# A nanobody against the helical face of an acyl carrier protein

The starting design is a nanobody (VHH) that sits across a mostly helical surface of its target, the acyl carrier protein of Gemmatimonas sp.

Target: MSESTALQVRAVFTSVLGVPAEQLSDDASPDTIPSWDSLTHINLMLDIEGACGVQFEPDELMELRTVGAVVQRVVAARA

Starting nanobody: QVQLVESGGGLVQPGGSLRLSCAASRSIDLFDYMGWYRQAPGKERESVASHVRGRSARYADSVKGRFTISRDNAKNTVYLQMNSLKPEDTAVYYCTTFSLDLGFGSWGQGTQVTVSS

Structure prediction before any mutation:
Amino acid sequence: MSESTALQVRAVFTSVLGVPAEQLSDDASPDTIPSWDSLTHINLMLDIEGACGVQFEPDELMELRTVGAVVQRVVAARA
Amino acid sequence: QVQLVESGGGLVQPGGSLRLSCAASRSIDLFDYMGWYRQAPGKERESVASHVRGRSARYADSVKGRFTISRDNAKNTVYLQMNSLKPEDTAVYYCTTFSLDLGFGSWGQGTQVTVSS
């Protein structure tokens, strides 16, 4: 269940950022992936909301800035 | 930093309309995200409408077709047009904005909307 959710979230990252899955370690962030700029980040997070049926708080949109952190947050919301 | 001031709330009958305003102390061209949230008594705060620069507005299912988010850059104001209001829409409505590049965001103080006959 959490692995399926994690794959769902990572698929959104791959699609939106245009990068291969091996660049999307848990530590991957806007600092390490050039295509992950500010507007792309917000769009990515909102696309994850739609794909996974979760809702982020505005503070989370600003503060969840690694692949790992986002995956864990979505997993927690669907548990 | 930015200050946001909501206005336009009030008491309205079911089926009525209100337009909420969110006046910003800085140019809203600086913000990447603008959102309206609401919190009814005893409930968690929920997203109502949001807009990211360069994309279509997004809405909660419970308000789709009834609410519209918009902006007026000349007045530095974001709006929420609420039509066909229902008692379930009763809540304090908050606006929020942020810029990731400038590293700041803010919430307004809230405006009460009460839908009651």

Numbering runs sequentially along each chain, not by an antibody scheme. The binder's Tyr33, Val52, Phe98 and Leu100 cover a hydrophobic patch formed by target Ile42, Leu46, Leu61 and Met62. On one side, Arg55 and Arg58 of CDR2 meet target Asn43 and Asp47. On the other, the binder's framework surrounds target Pro58 and reaches its neighbors Gln55 and Glu57.

The structures and binding effects described here are a prediction model's plausible guesses, not measurements. Each mutant is made from, and compared with, the baseline, meaning the best design so far.

## CDR3 and CDR2 along the Ser38–Asp47 stretch of the target

L100G, in CDR3, is computed to be unfavorable. Leu100 lies against target Ser38, His41, Ile42 and Met62, and with glycine there the nanobody cannot be placed reliably. Lost side-chain surface and a looser loop are both plausible causes.

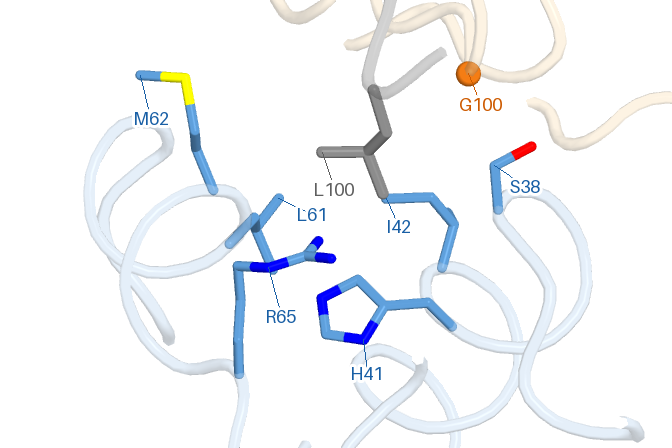
L100G, with the old side chain in gray, the new residue in orange and target residues, including Ser38, His41, Ile42 and Met62, in blue. These views use one predicted model apiece and draw its polar contacts as dashes; only those that persist from model to model count as bonds in the text.

With R55S, in CDR2, computed binding goes up. Serine gives up the arginine's salt bridge to target Asp47 but still hydrogen-bonds to target Asn43. The binder's Val52 and Arg58 now engage that asparagine too, so the shorter side chain may let its neighbors settle closer. This mutant becomes the baseline.

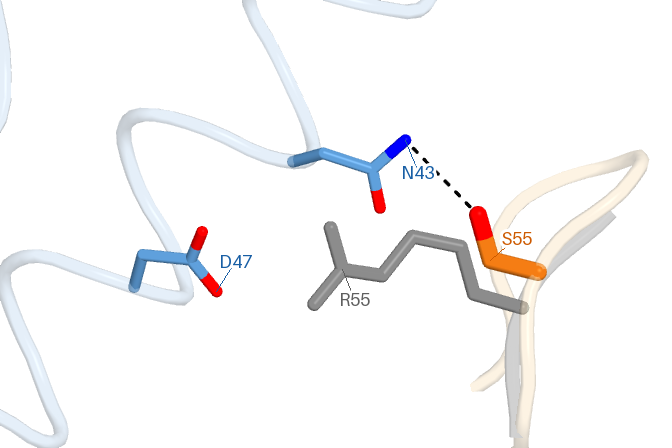
R55S beside target Asn43 and Asp47.

## The hydrophobic patch and its polar rim

The CDR1 pair D32E and Y33F is computed to be favorable, and both are carried forward. Phe33 keeps the tyrosine's contacts with target Ile42, Leu46 and Leu61. Glu32 retains target Leu39 but loses Ile42, while binder Arg53 eases off Leu39. Removing a hydroxyl may suit this greasy surface, though neither mutation is tested alone.

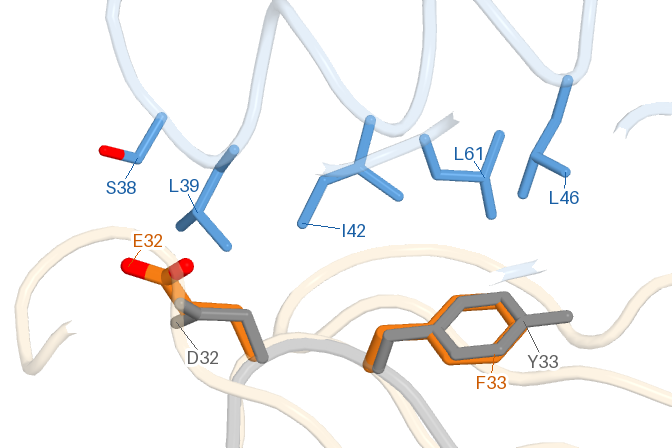
Y33F and D32E with target Leu39, Ile42, Leu46 and Leu61.

Combining F33L, R53G, R58Y and T96N sends computed binding sharply down, and no trustworthy complex emerges. Arg53 only grazes the target in the baseline, but the other mutations remove the ring on the hydrophobic patch, the salt bridge to target Asp47 and the threonine against target Pro58. Their effects cannot be separated.

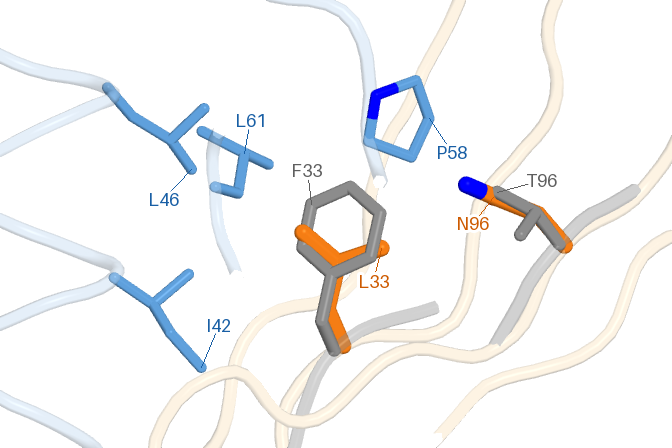
F33L and T96N overlaid on the baseline pose, with target Ile42, Leu46, Pro58 and Leu61.

A mutant carrying F33H, S50Q, S55G and T96L is computed to be strongly unfavorable, and its placement is uncertain. Histidine makes the central ring more polar, and glycine removes the hydroxyl that serine offers target Asn43. Gln50 and Leu96 add bulk near target Leu46 and Pro58, respectively. Any of these could contribute.

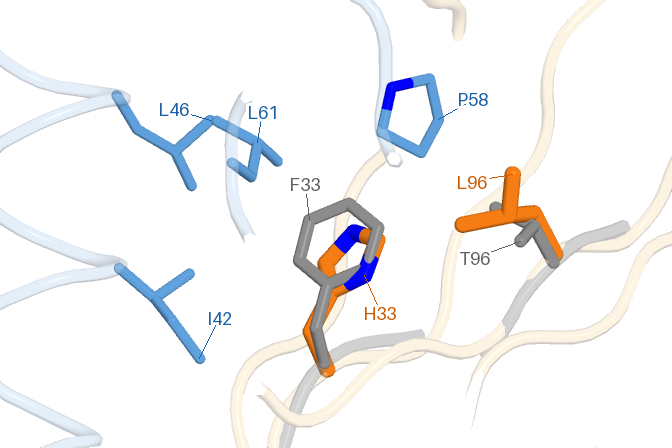
F33H and T96L superimposed on the baseline pose, near target Ile42, Leu46, Pro58 and Leu61.

R58P on its own lowers computed binding greatly. The binder's Arg58 hydrogen-bonds to target Asn43, leans on Leu46 and pairs with Asp47. Proline cannot make those polar interactions and may distort the backbone as well, and the model finds no dependable docking.

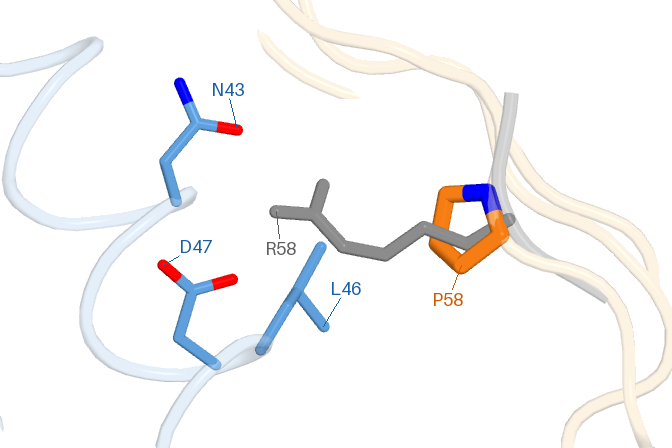
R58P laid onto the baseline pose, with target Asn43, Leu46 and Asp47.

When F33L is paired with R58V, computed binding falls steeply, again without a reliable structure. Both replacements are hydrophobic, but leucine lacks the flat ring that spans target Ile42, Leu46 and Leu61, and valine has no charge to offer target Asp47.

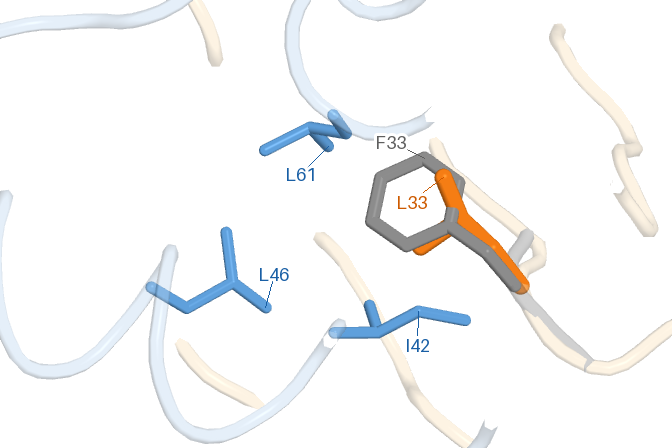
F33L in the baseline pose, facing target Ile42, Leu46 and Leu61.

R53A together with F98M is computed to be unfavorable. Binder position 53 only brushes target Leu39 with either residue. Met98 keeps target Leu61 and Met62 but trades Ile42 for Pro58, while binder Thr96 loses Pro58 and Glu32 picks up Ile42. The contacts are mostly reshuffled and do not clearly explain the decline.

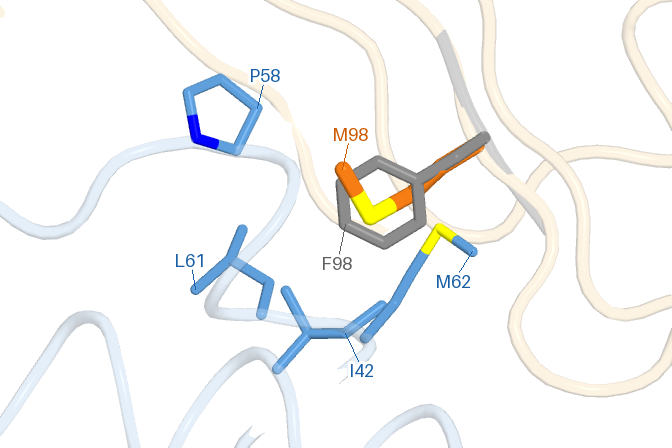
F98M among target Ile42, Pro58, Leu61 and Met62.

The single mutation F33G takes computed binding far down and leaves the bound arrangement unresolved. Removing the ring presumably opens a cavity over target Ile42, Leu46 and Leu61. Here the loss can be assigned to binder position 33 alone.

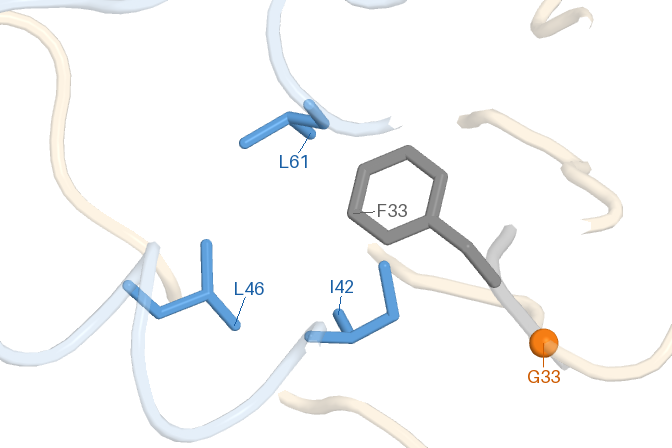
F33G opposite target Ile42, Leu46 and Leu61.

## CDR3 between target Ser38 and Met62

S50T, T96N, L100D and F104M are jointly computed to be very unfavorable. Thr50 and Asn96 behave much like their predecessors, and Met104 gains contact with target Pro58, Asp59 and Met62. Asp100, however, exchanges the leucine's packing for a hydrogen bond to target Ser38. Binder Asp101 loses its own bond to that serine, and Phe98 leaves target Leu61. A carboxylate beside the hydrophobic patch is a reasonable suspect.

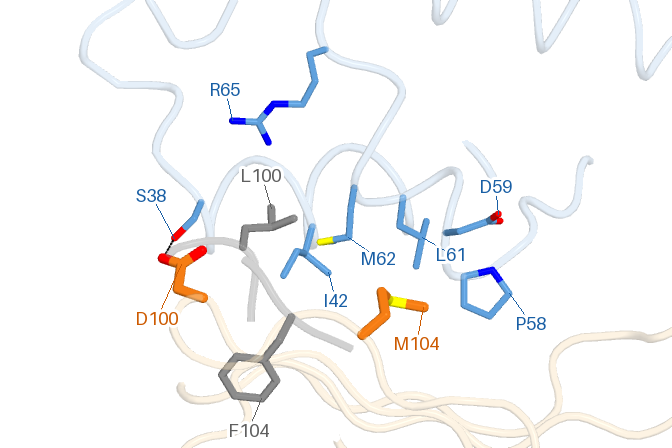
L100D and F104M with target Ser38, Ile42, Pro58, Asp59 and Met62.

With R53Y, L100P, D101E and F104E, computed binding drops a long way. Tyr53 now rests on target Leu39 and binder Glu32 reaches Ile42, but Pro100 keeps only Ile42 among the leucine's partners. Glu101 loses the hydrogen bond to target Ser38, and Glu104 stays peripheral. A poorer CDR3 fit may outweigh the gains.

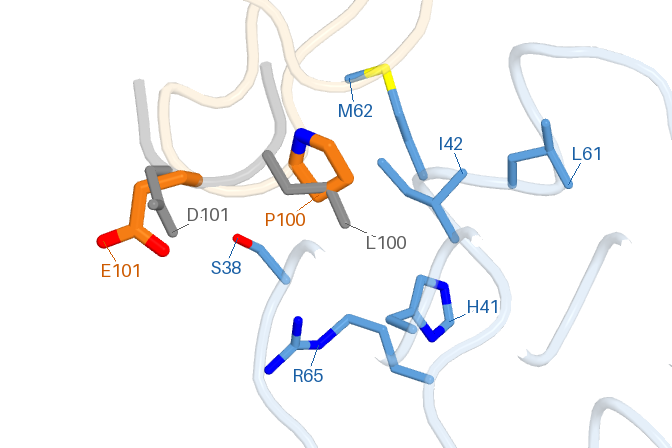
L100P and D101E near target Ser38, His41, Ile42 and Met62.

## CDR1 and CDR2 around target Leu46

F33N is computed to be highly unfavorable, and the model cannot settle on a complex. A small polar amide is probably a poor substitute for an aromatic ring against target Ile42, Leu46 and Leu61.

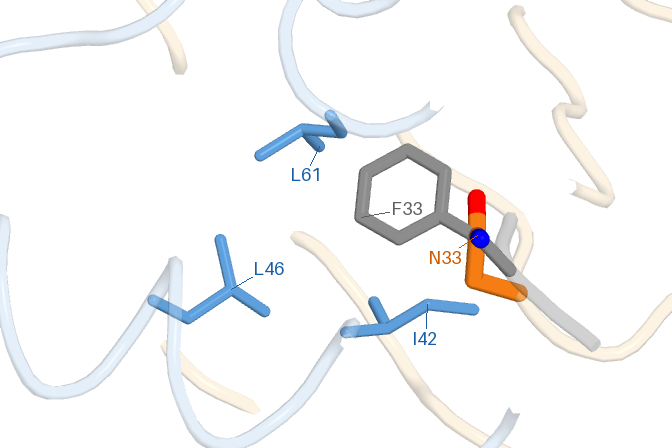
F33N mapped onto the baseline pose, with target Ile42, Leu46 and Leu61.

R58S brings a large fall in computed binding. The nanobody docks differently, and Ser58 makes no lasting contact with the target. Since serine imposes none of proline's backbone constraints, the arginine's hold on target Asn43, Leu46 and Asp47 seems to matter in itself.

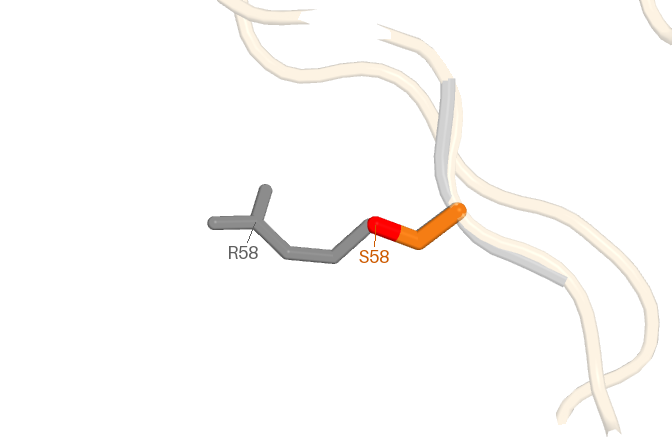
R58S, with the baseline binder laid onto the mutant's pose and no target residue near enough to draw.

For V52F with R58Y, computed binding goes down heavily and no credible docking remains. Val52 fits against target Ile42 and Asn43, where phenylalanine may be too large. Losing the arginine and its salt bridge to target Asp47 could be enough, though, so the effect of V52F stays open.

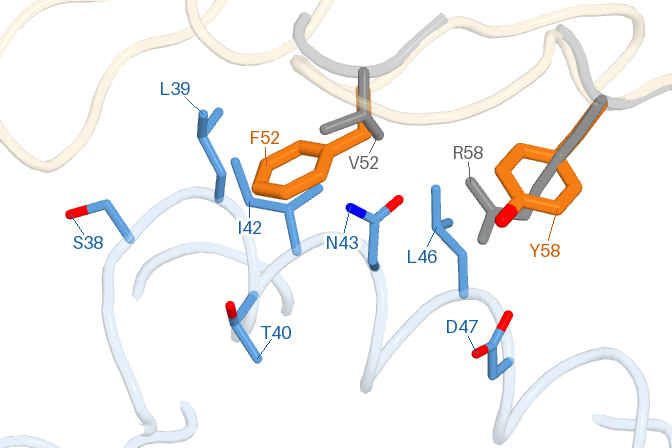
V52F and R58Y overlaid on the baseline pose, with target Ile42, Asn43, Leu46 and Asp47.

## CDR3 and the target's Pro58–Met62 helix

G105L is computed to be favorable and joins the baseline. The glycine has no persistent target contact, whereas leucine reaches target Pro58, Asp59 and Met62. It probably extends the buried surface while leaving the existing contacts intact.

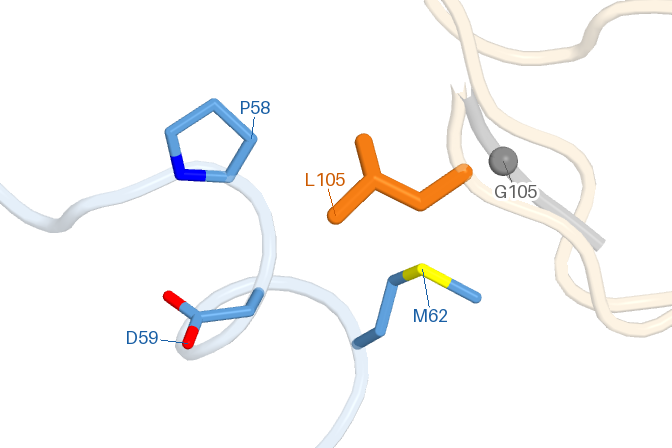
G105L beside target Pro58, Asp59 and Met62.

L100T leaves computed binding about level, so the baseline keeps leucine. Thr100 holds target Met62 but releases Ser38, His41 and Ile42, while binder Glu32 gains a hydrogen bond to Ser38. That bond may compensate, and the leucine's full reach appears dispensable in this background.

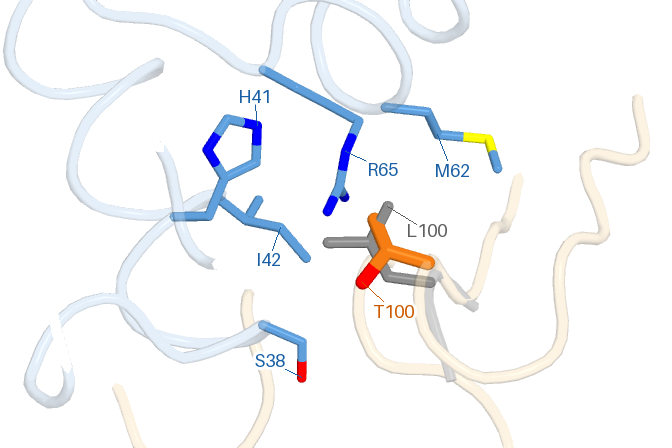
L100T with target Ser38, His41, Ile42 and Met62.

The double mutant F33L and L100F is computed to be strongly unfavorable. Leu33 only skims target Ile42, Leu46 and Leu61, and Phe100 keeps target Ser38 and Met62 but loses His41 and Ile42. Binder Arg53 regains target Leu39, while Phe98 loses a contact with target Pro58 present in this baseline. Looser packing over the patch is the likely cause, and either mutation could contribute.

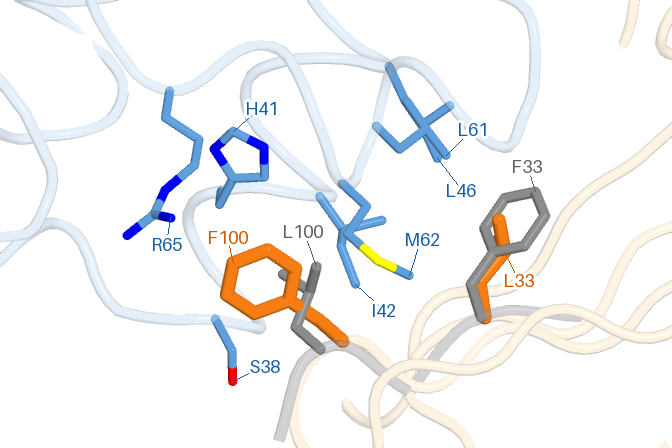
L100F and F33L with target Ser38, His41, Ile42, Leu46, Leu61 and Met62.

With I28L, F98L, D101E and F104L, computed binding goes up, and all four are kept. Leu28 stays off the interface, and Leu104, like the phenylalanine, only brushes target Met62. Leu98 retains target Leu61 and Met62 but gives up Ile42 and Pro58. Glu101 loses the hydrogen bond to target Ser38, against which binder Glu32 now rests. These contacts, mostly losses, do not explain the improvement.

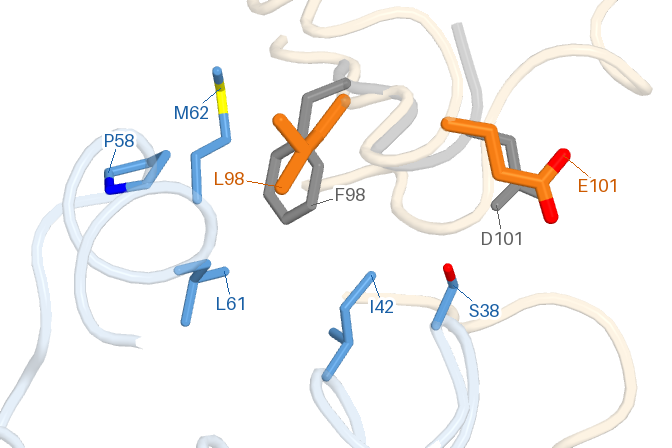
F98L and D101E with target Ser38, Ile42, Pro58, Leu61 and Met62.

## The interface as a whole

This last mutant is the best design overall, with a confidently predicted interface and computed binding far above the start. It carries I28L, D32E, Y33F, R55S, F98L, D101E, F104L and G105L.

Final nanobody: QVQLVESGGGLVQPGGSLRLSCAASRSLDLFEFMGWYRQAPGKERESVASHVRGSSARYADSVKGRFTISRDNAKNTVYLQMNSLKPEDTAVYYCTTLSLELGLLSWGQGTQVTVSS

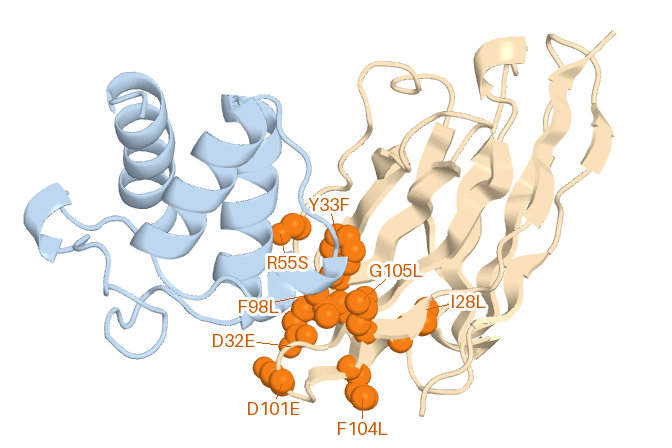
The final complex, with the target in pale blue, the binder in pale orange and side chains that differ from the start as orange spheres.

The predictions favor an aromatic ring at binder position 33, over target Ile42, Leu46 and Leu61, and an arginine at binder position 58, spanning target Asn43, Leu46 and Asp47. Nearby, position 55 does better with a small hydrogen-bonding serine than with another arginine, despite the lost salt bridge.

In CDR3 they favor medium-sized hydrophobic side chains. Leu105 adds cover at target Pro58 and Asp59, alongside framework Tyr37 and Trp107. Leucine or phenylalanine at position 98 covers target Leu61 and Met62, and Leu100 links target Ile42 and Met62, with threonine tolerated there once Leu105 is present.

The predictions argue against small or polar residues at binder position 33, against replacing Arg58 and against glycine at position 100. Leucine at 33 and aspartate, proline or phenylalanine at 100 also look risky, although they appear only in combination with other mutations.